The target is a type II toxin-antitoxin system RelE/ParE family toxin from Dyadobacter.

Target sequence: MALYNILLLKTAEIELNESYEWYEKQKVGLGNNFIGAISSCLSSIAGNPYKYSKRYGYELRFAPVLVFPFIIAYRAIKDDRVIHIVSIFHTSRNPKKFFS

Starting nanobody sequence: QVQLVESGGGVVQTGDSLMLSCTVSGHTSRVKIVGWFRQTPRKQREFVAAIIYGAGRTIYGNSVKGRFTVSRDNAKNMVYLRMNSLKPEDTAVYFCAVGLRFSFEVHEEEYYDYWGQGTQVTVSS

A model of the two together, with the target as the first chain:
Amino acid sequence: MALYNILLLKTAEIELNESYEWYEKQKVGLGNNFIGAISSCLSSIAGNPYKYSKRYGYELRFAPVLVFPFIIAYRAIKDDRVIHIVSIFHTSRNPKKFFS
Amino acid sequence: QVQLVESGGGVVQTGDSLMLSCTVSGHTSRVKIVGWFRQTPRKQREFVAAIIYGAGRTIYGNSVKGRFTVSRDNAKNMVYLRMNSLKPEDTAVYFCAVGLRFSFEVHEEEYYDYWGQGTQVTVSS
Repeated sequence: MALYNILLLKTAEIELNESYEWYEKQKVGLGNNFIGAISSCLSSIAGNPYKYSKRYGYELRFAPVLVFPFIIAYRAIKDDRVIHIVSIFHTSRNPKKFFS
Repeated sequence: QVQLVESGGGVVQTGDSLMLSCTVSGHTSRVKIVGWFRQTPRKQREFVAAIIYGAGRTIYGNSVKGRFTVSRDNAKNMVYLRMNSLKPEDTAVYFCAVGLRFSFEVHEEEYYDYWGQGTQVTVSS
């Protein structure tokens, strides 16, 4: 089966780069570790986009990031074989913003 | 301020291999992605390959997948494009480009902030 392409939507792109800069400010190299964890999670999603169930009433799926306290919110667009990365957010943030 | 110099271009025969280098200088700690693009006189610039810093993830254009490999030497601030099984269709000016923000849509030119001057690759029949 053909692999899905990753499309980082604008909000997720901003969140990714802001989180990278925050971690790098805490310790040189920690931002790189964070990017590695995000990349691993994205590869896992691309290989099995339906691994995580959709939340009730919504098309979004949520994948936890290994080691770092982050979640990737995404949706898989089967017809185009693309995965929209909607948000990359810290687990302390309220996920209800996606259900309102 | 990031400067890019491509090298390693030349004239080769169909089936040959060639390795291009991109030397990155200046504010190199700001670099997040390095991409390779190519252009012929009659076509828009085509995405070839990219490497995302941090994790070292590589992405390839469909026309070169399986034949080309992008890699990086962090100590020397160099990125390489190894091109195997070259075809006449690979004839183009090859550019390296640098983006200062992480993105996984590396095939889009808008994510690249600095561009090299280009190096010619010509593949003879």

All structures and binding effects described here are computed, not measured.

The first variant makes two mutations in the nanobody's CDR3, p.Ser103Thr and p.Phe104Trp, and predicted affinity rises sharply. Phe104 rests against target Leu8 and Leu42, whereas the larger tryptophan spans target Ile6, Ser39 and Leu42. Thr103 grazes target Leu8 and Glu13 where serine has no lasting contact, and binder Tyr111 settles against Glu13. Fuller coverage of a hydrophobic patch may explain the gain, though neither mutation is tested alone. This variant becomes the baseline.

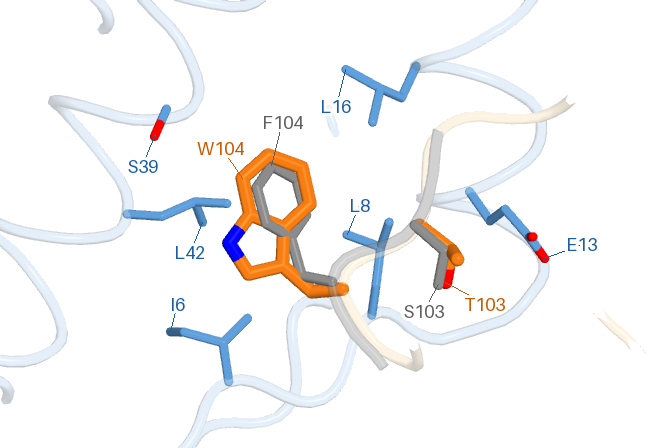
Mutations p.Ser103Thr and p.Phe104Trp, with old side chains gray, new ones orange, and target residues including Ile6, Ser39 and Leu42 blue. Here and below, any dashes link polar atoms that lie close in one sampled model; the text goes by what most predictions agree on, which may be fewer bonds.

Combining p.Lys32Arg in CDR1 with p.Phe102Ile in CDR3 is predicted to impair binding severely. Arg32 keeps lysine's contact with target Tyr20 and adds a salt bridge to Glu21. Ile102, like phenylalanine, touches target Tyr20 and Ile35 and has a backbone hydrogen bond with Asn17. Elsewhere, binder Arg57 gains a hydrogen bond to target Ser43, while Trp104 leaves target Ile6. These modest changes do not explain so large a loss, and the baseline stands.

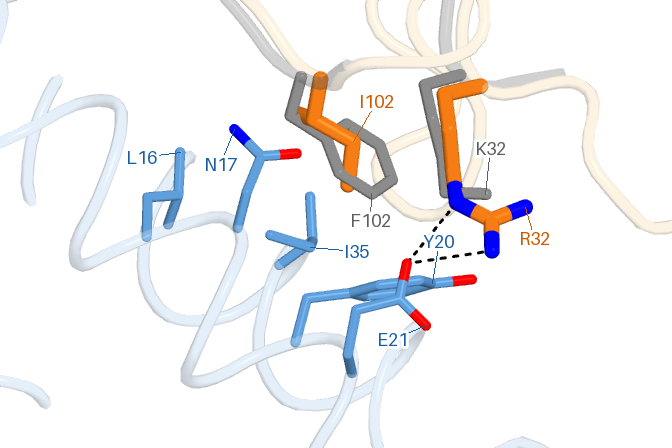
Mutations p.Lys32Arg and p.Phe102Ile near target Asn17, Tyr20, Glu21 and Ile35.

With p.Arg57Ser in CDR2 and p.Thr103Tyr, predicted affinity falls steeply. In the baseline, Arg57 only brushes target Ser39, and Thr103 lies lightly against target Leu8 and Glu13. The variant cannot be placed reliably on the target, so crowding by the bulky tyrosine is only a guess. Neither mutation is kept.

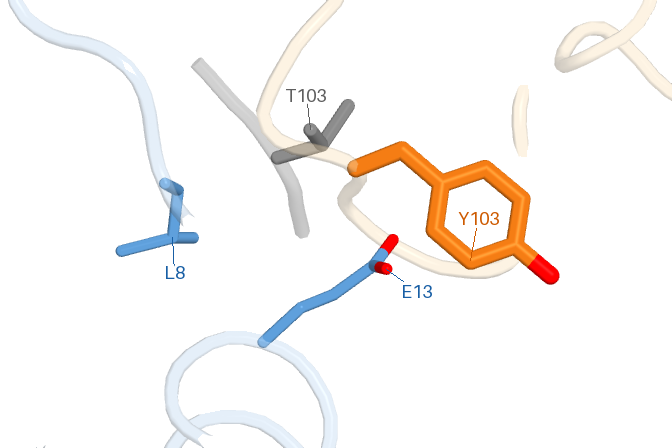
Mutation p.Thr103Tyr, overlaid on the baseline pose beside target Leu8 and Glu13.

The pair p.Phe102Val and p.Tyr111Arg, both in CDR3, is predicted to be tolerated, leaving binding about the same. Val102 trades target Tyr20 for Leu16 while retaining Ile35 and the backbone bond with Asn17. Arg111 replaces tyrosine's hydrogen bond and packing at target Glu13 with a salt bridge, and binder Thr103 also packs there. The charge pair may offset the lost ring at 102, or both mutations may be neutral. The baseline is unchanged.

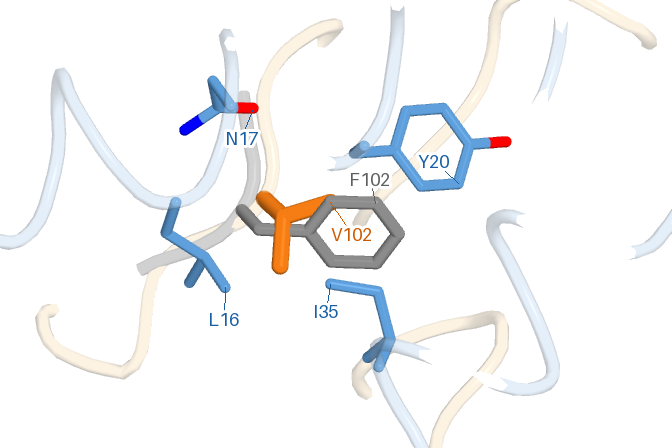
Mutation p.Phe102Val among target Leu16, Asn17, Tyr20 and Ile35.

Together, p.Lys32Arg, p.Ala55Ile and p.Glu105Asn are predicted to improve binding. Arg32 exchanges packing against target Tyr20 for a salt bridge with Glu21. In CDR2, Ile55 offers target Ile35 more hydrophobic surface than alanine does. In CDR3, Asn105 keeps glutamate's contact with target Leu7, adds Leu8 and hydrogen bonds to its backbone, as suits an amide beside a strand. Binder Trp104 also reaches target Leu16. Any of these could contribute, and all three mutations enter the baseline.

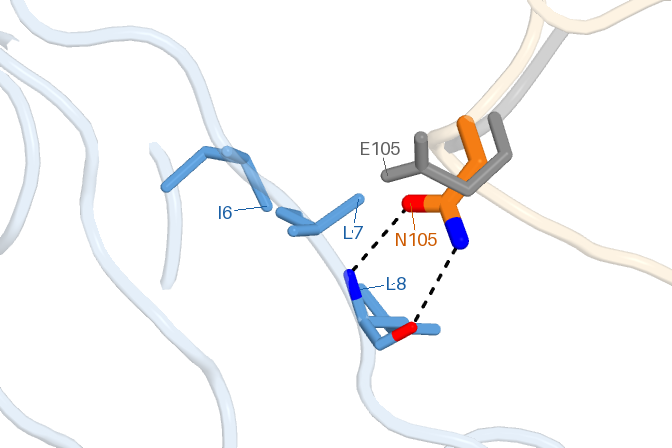
Mutation p.Glu105Asn alongside target Ile6, Leu7 and Leu8.

Introducing p.Arg32Phe and p.Tyr111Ser is predicted to be highly damaging. No dependable pose emerges, so any reason is inferred from chemistry. Phenylalanine cannot reproduce arginine's salt bridge to target Glu21, and serine is probably too small to cover target Glu13 as tyrosine does. Both mutations are dropped.

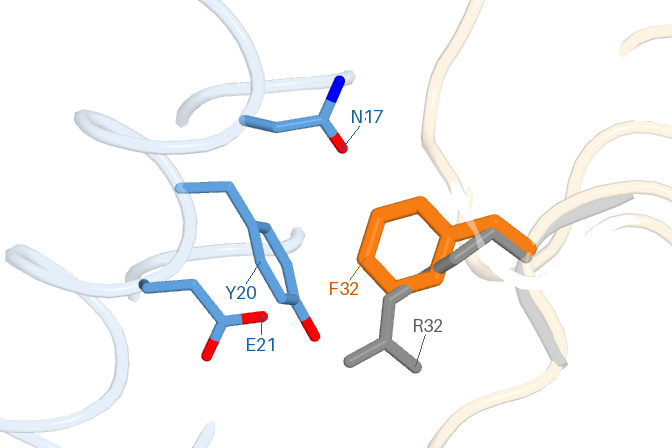
Mutation p.Arg32Phe, superimposed on the baseline pose near target Asn17, Tyr20 and Glu21.

When p.Arg32Met accompanies p.Thr103Phe, predicted affinity falls far below the baseline, which is retained. The variant's binding geometry is uncertain. Methionine is long and flexible but has no charge to pair with target Glu21, and a phenyl ring may fit poorly where threonine just skims target Leu8.

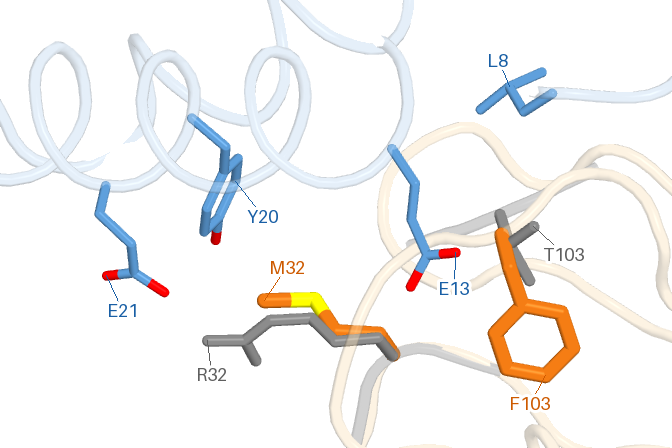
Mutations p.Arg32Met and p.Thr103Phe, overlaid on the baseline pose with target Leu8, Glu13, Tyr20 and Glu21.

A variant carrying p.Ile55Leu and p.Phe102Leu is predicted to impair binding greatly and is set aside. Leu55 still meets target Ile35 and adds Ser39, while Leu102 preserves phenylalanine's contacts and adds target Leu16. The contacts do not account for the result: touching more residues need not mean fitting them better.

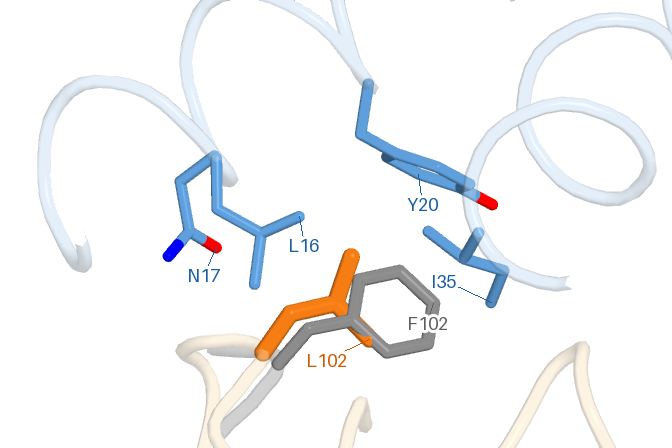
Mutation p.Phe102Leu with target Leu16, Asn17, Tyr20 and Ile35.

The combination of p.Ile55Lys, p.Phe102Leu and p.Thr103Val is predicted to be very damaging, and it yields no trustworthy pose. Lysine would bring a charge to hydrophobic target Ile35, leucine removes the aromatic ring beside target Tyr20, and valine removes threonine's hydroxyl. Their effects cannot be separated, and none is carried forward.

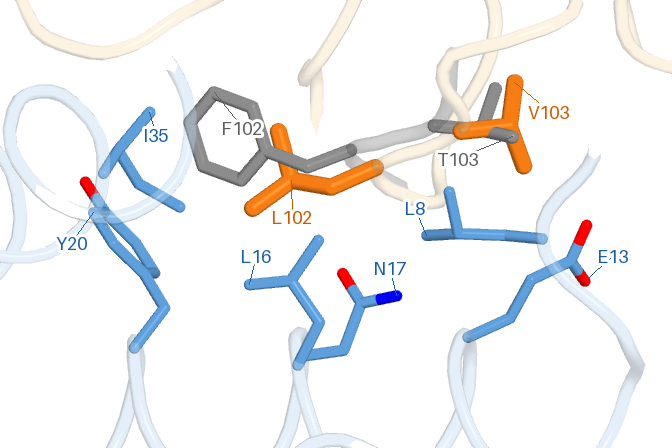
Mutations p.Phe102Leu and p.Thr103Val with target Leu8, Glu13, Tyr20 and Ile35.

After p.Arg32Ser and p.Arg101Tyr, predicted affinity drops sharply. In the baseline, Arg32 pairs with target Glu21, while Arg101 in CDR3 pairs with target Glu13 and leans on Asn17. The variant's placement is unresolved, but removing two positive charges that face an acidic helix is a plausible cost. Both arginines stay.

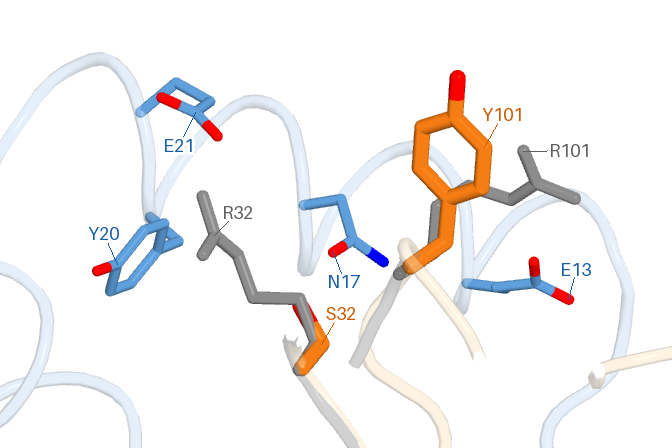
Mutations p.Arg32Ser and p.Arg101Tyr, superimposed on the baseline pose near target Glu13, Asn17 and Glu21.

Three CDR3 mutations, p.Arg101Ser, p.Phe102Tyr and p.Trp104Thr, are jointly predicted to impair binding severely. Ser101 loses the salt bridge to target Glu13, and Tyr102 leaves target Tyr20 for Leu16 and Asn17. Thr104 contacts target Leu7 and Leu8, giving up tryptophan's reach across Ile6, Leu16, Ser39 and Leu42. The nanobody shifts, and despite some new contacts, its Ile55 loses target Ile35 and its Asn105 loses the bond to the target strand. This suggests that these CDR3 residues help position the whole binder. The baseline holds.

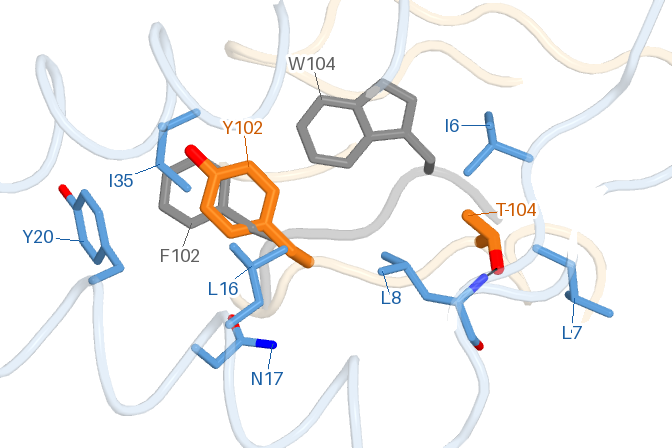
Mutations p.Phe102Tyr and p.Trp104Thr near target Leu7, Leu8, Leu16, Tyr20 and Ile35.

Pairing p.Phe102Ile with p.Tyr111Trp lowers predicted affinity greatly, so neither is adopted. Ile102 meets the same target residues as phenylalanine, Asn17, Tyr20 and Ile35, and Trp111 lies against target Glu13 as tyrosine does. The unchanged contacts leave the loss unexplained.

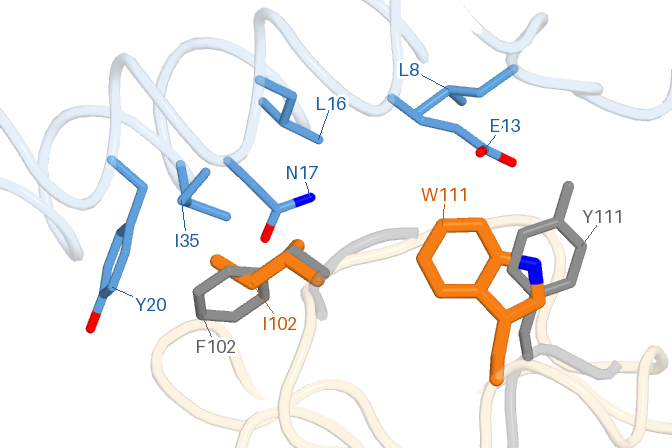
Mutations p.Phe102Ile and p.Tyr111Trp beside target Glu13, Asn17, Tyr20 and Ile35.

Mutations p.Phe102Leu and p.Trp104Val are predicted to be strongly damaging, and no clear binding arrangement is found. Two aromatic side chains disappear at once, and valine seems too short to bridge target Ile6, Leu16, Ser39 and Leu42 as tryptophan does. The baseline keeps both rings.

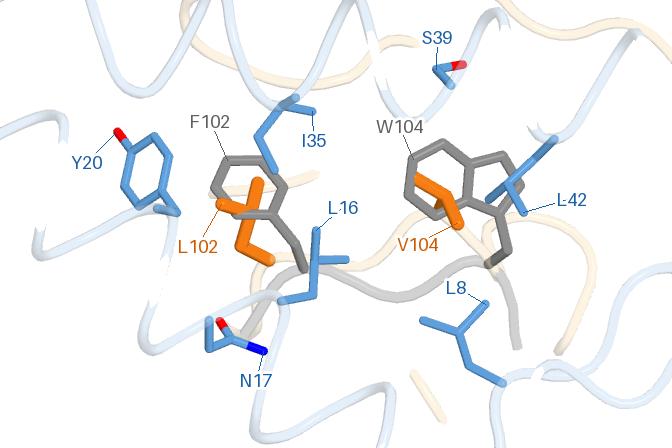
Mutations p.Phe102Leu and p.Trp104Val with target Leu16, Tyr20, Ile35, Ser39 and Leu42.

The variant with p.Arg57Glu and p.Tyr111His is predicted to be advantageous. Arg57 only skirts target Ser39 and Ser43, whereas Glu57, a good acceptor, hydrogen bonds to Ser39. His111 replaces tyrosine's packing against target Glu13 with a hydrogen bond, and binder Thr103 now bonds to and rests against that glutamate too. Binder Trp104 gains target Ile35 and releases Ile6. Better matched polar partners around the hydrophobic center may underlie the gain, and both mutations join the baseline.

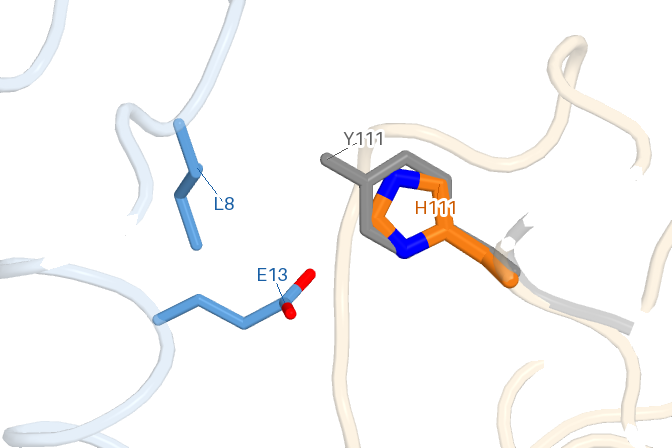
Mutation p.Tyr111His next to target Leu8 and Glu13.

With p.Arg32Val and p.Trp104Phe, predicted affinity falls a long way. Val32 makes no lasting contact, forfeiting target Tyr20 and the Glu21 salt bridge. Phe104 retains target Leu8, Leu16, Ser39 and Leu42 but misses Ile35 and Ile38, and binder Arg101 slips off target Asn17. Both replacements appear to lack the necessary reach, and they are discarded.

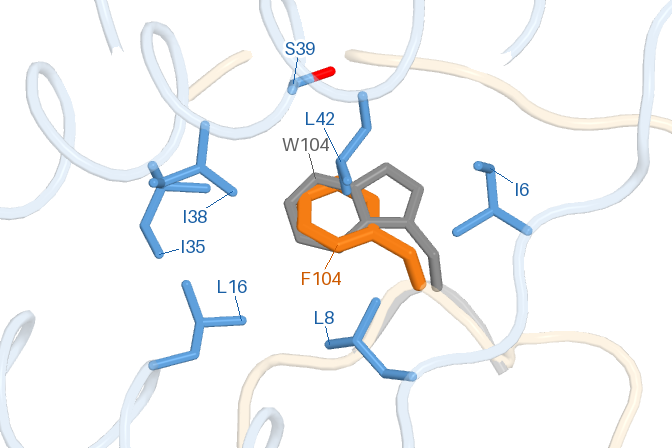
Mutation p.Trp104Phe among target Leu8, Leu16, Ile35, Ile38 and Leu42.

Applying p.Trp104Tyr and p.Asn105Ser is predicted to impair binding heavily. Tyr104 gains a hydrogen bond to target Ser39 but loses Leu16, Ile35 and Ile38. Ser105 keeps the bond to the target Leu8 backbone without asparagine's packing. The added polar contact apparently cannot repay the lost hydrophobic burial, and the baseline remains.

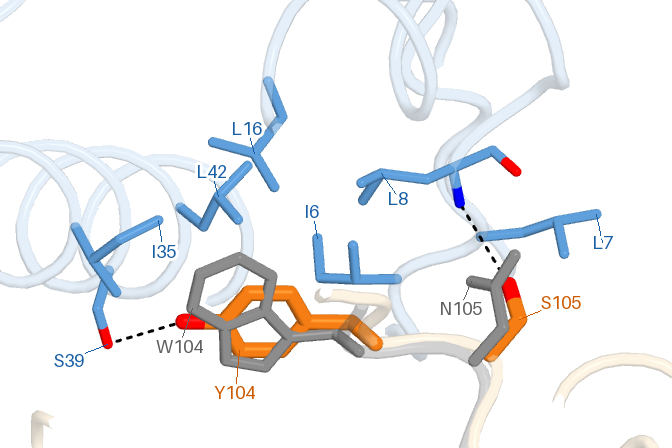
Mutations p.Trp104Tyr and p.Asn105Ser near target Leu8, Leu16, Ile35 and Ser39.

Taken together, p.Glu57Asn, p.Thr103Ser and p.Trp104Phe are predicted to be highly damaging. Asn57 and Ser103 preserve the hydrogen bonds to target Ser39 and Glu13, respectively. However, serine lacks threonine's packing against Glu13, and Phe104 again falls short of target Ile35 and Ile38. Lost packing is the likelier cause, and the variant is not kept.

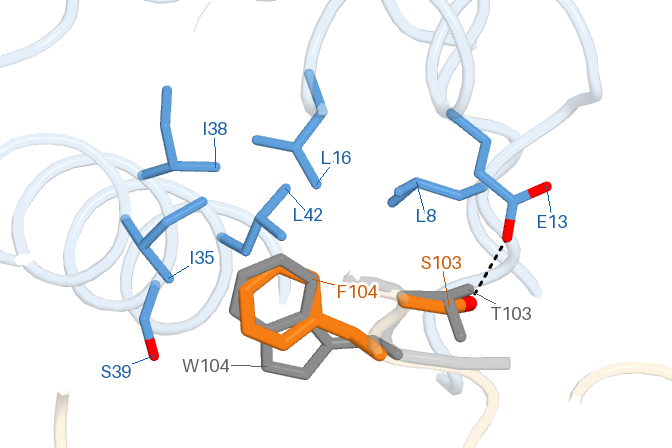
Mutations p.Thr103Ser and p.Trp104Phe with target Glu13, Ile35, Ile38 and Leu42.

The best design overall carries p.Lys32Arg, p.Ala55Ile, p.Arg57Glu, p.Ser103Thr, p.Phe104Trp, p.Glu105Asn and p.Tyr111His. It is predicted to bind far better than the starting nanobody, and its interface is modelled with confidence.

Final sequence: QVQLVESGGGVVQTGDSLMLSCTVSGHTSRVRIVGWFRQTPRKQREFVAAIIYGIGETIYGNSVKGRFTVSRDNAKNMVYLRMNSLKPEDTAVYFCAVGLRFTWNVHEEEHYDYWGQGTQVTVSS

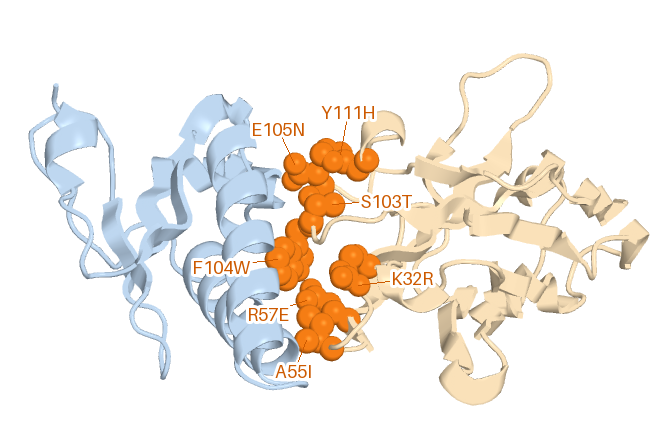
The whole final complex, with the target pale blue, the nanobody pale orange and the mutated side chains as orange spheres.

Against this target, the predictions favor a CDR3 that covers the hydrophobic surface formed by the helices and strand. Binder position 104 is best served by tryptophan, which reaches target Leu8, Leu16, Ile35, Ile38, Ser39 and Leu42. Binder Phe102 covers target Tyr20 and Ile35, with binder Ile55 also against Ile35. Every variant replacing Phe102 fares much worse, except the one pairing valine with Arg111.

Around this center, the predictions favor matched polar side chains: arginine at 32 for target Glu21 and Tyr20, glutamate at 57 for target Ser39, and asparagine at 105 for the target Leu8 backbone. They also favor hydrogen bond donors, Thr103 and His111, facing target Glu13, with Arg101 retained beside target Asn17.

They disfavor smaller residues at binder position 104, uncharged ones at 32 and aromatic ones at 103, as well as giving up packing merely because a hydrogen bond survives. Since every variant combines mutations, these preferences are inferred from patterns across variants and do not establish the effect of any single residue.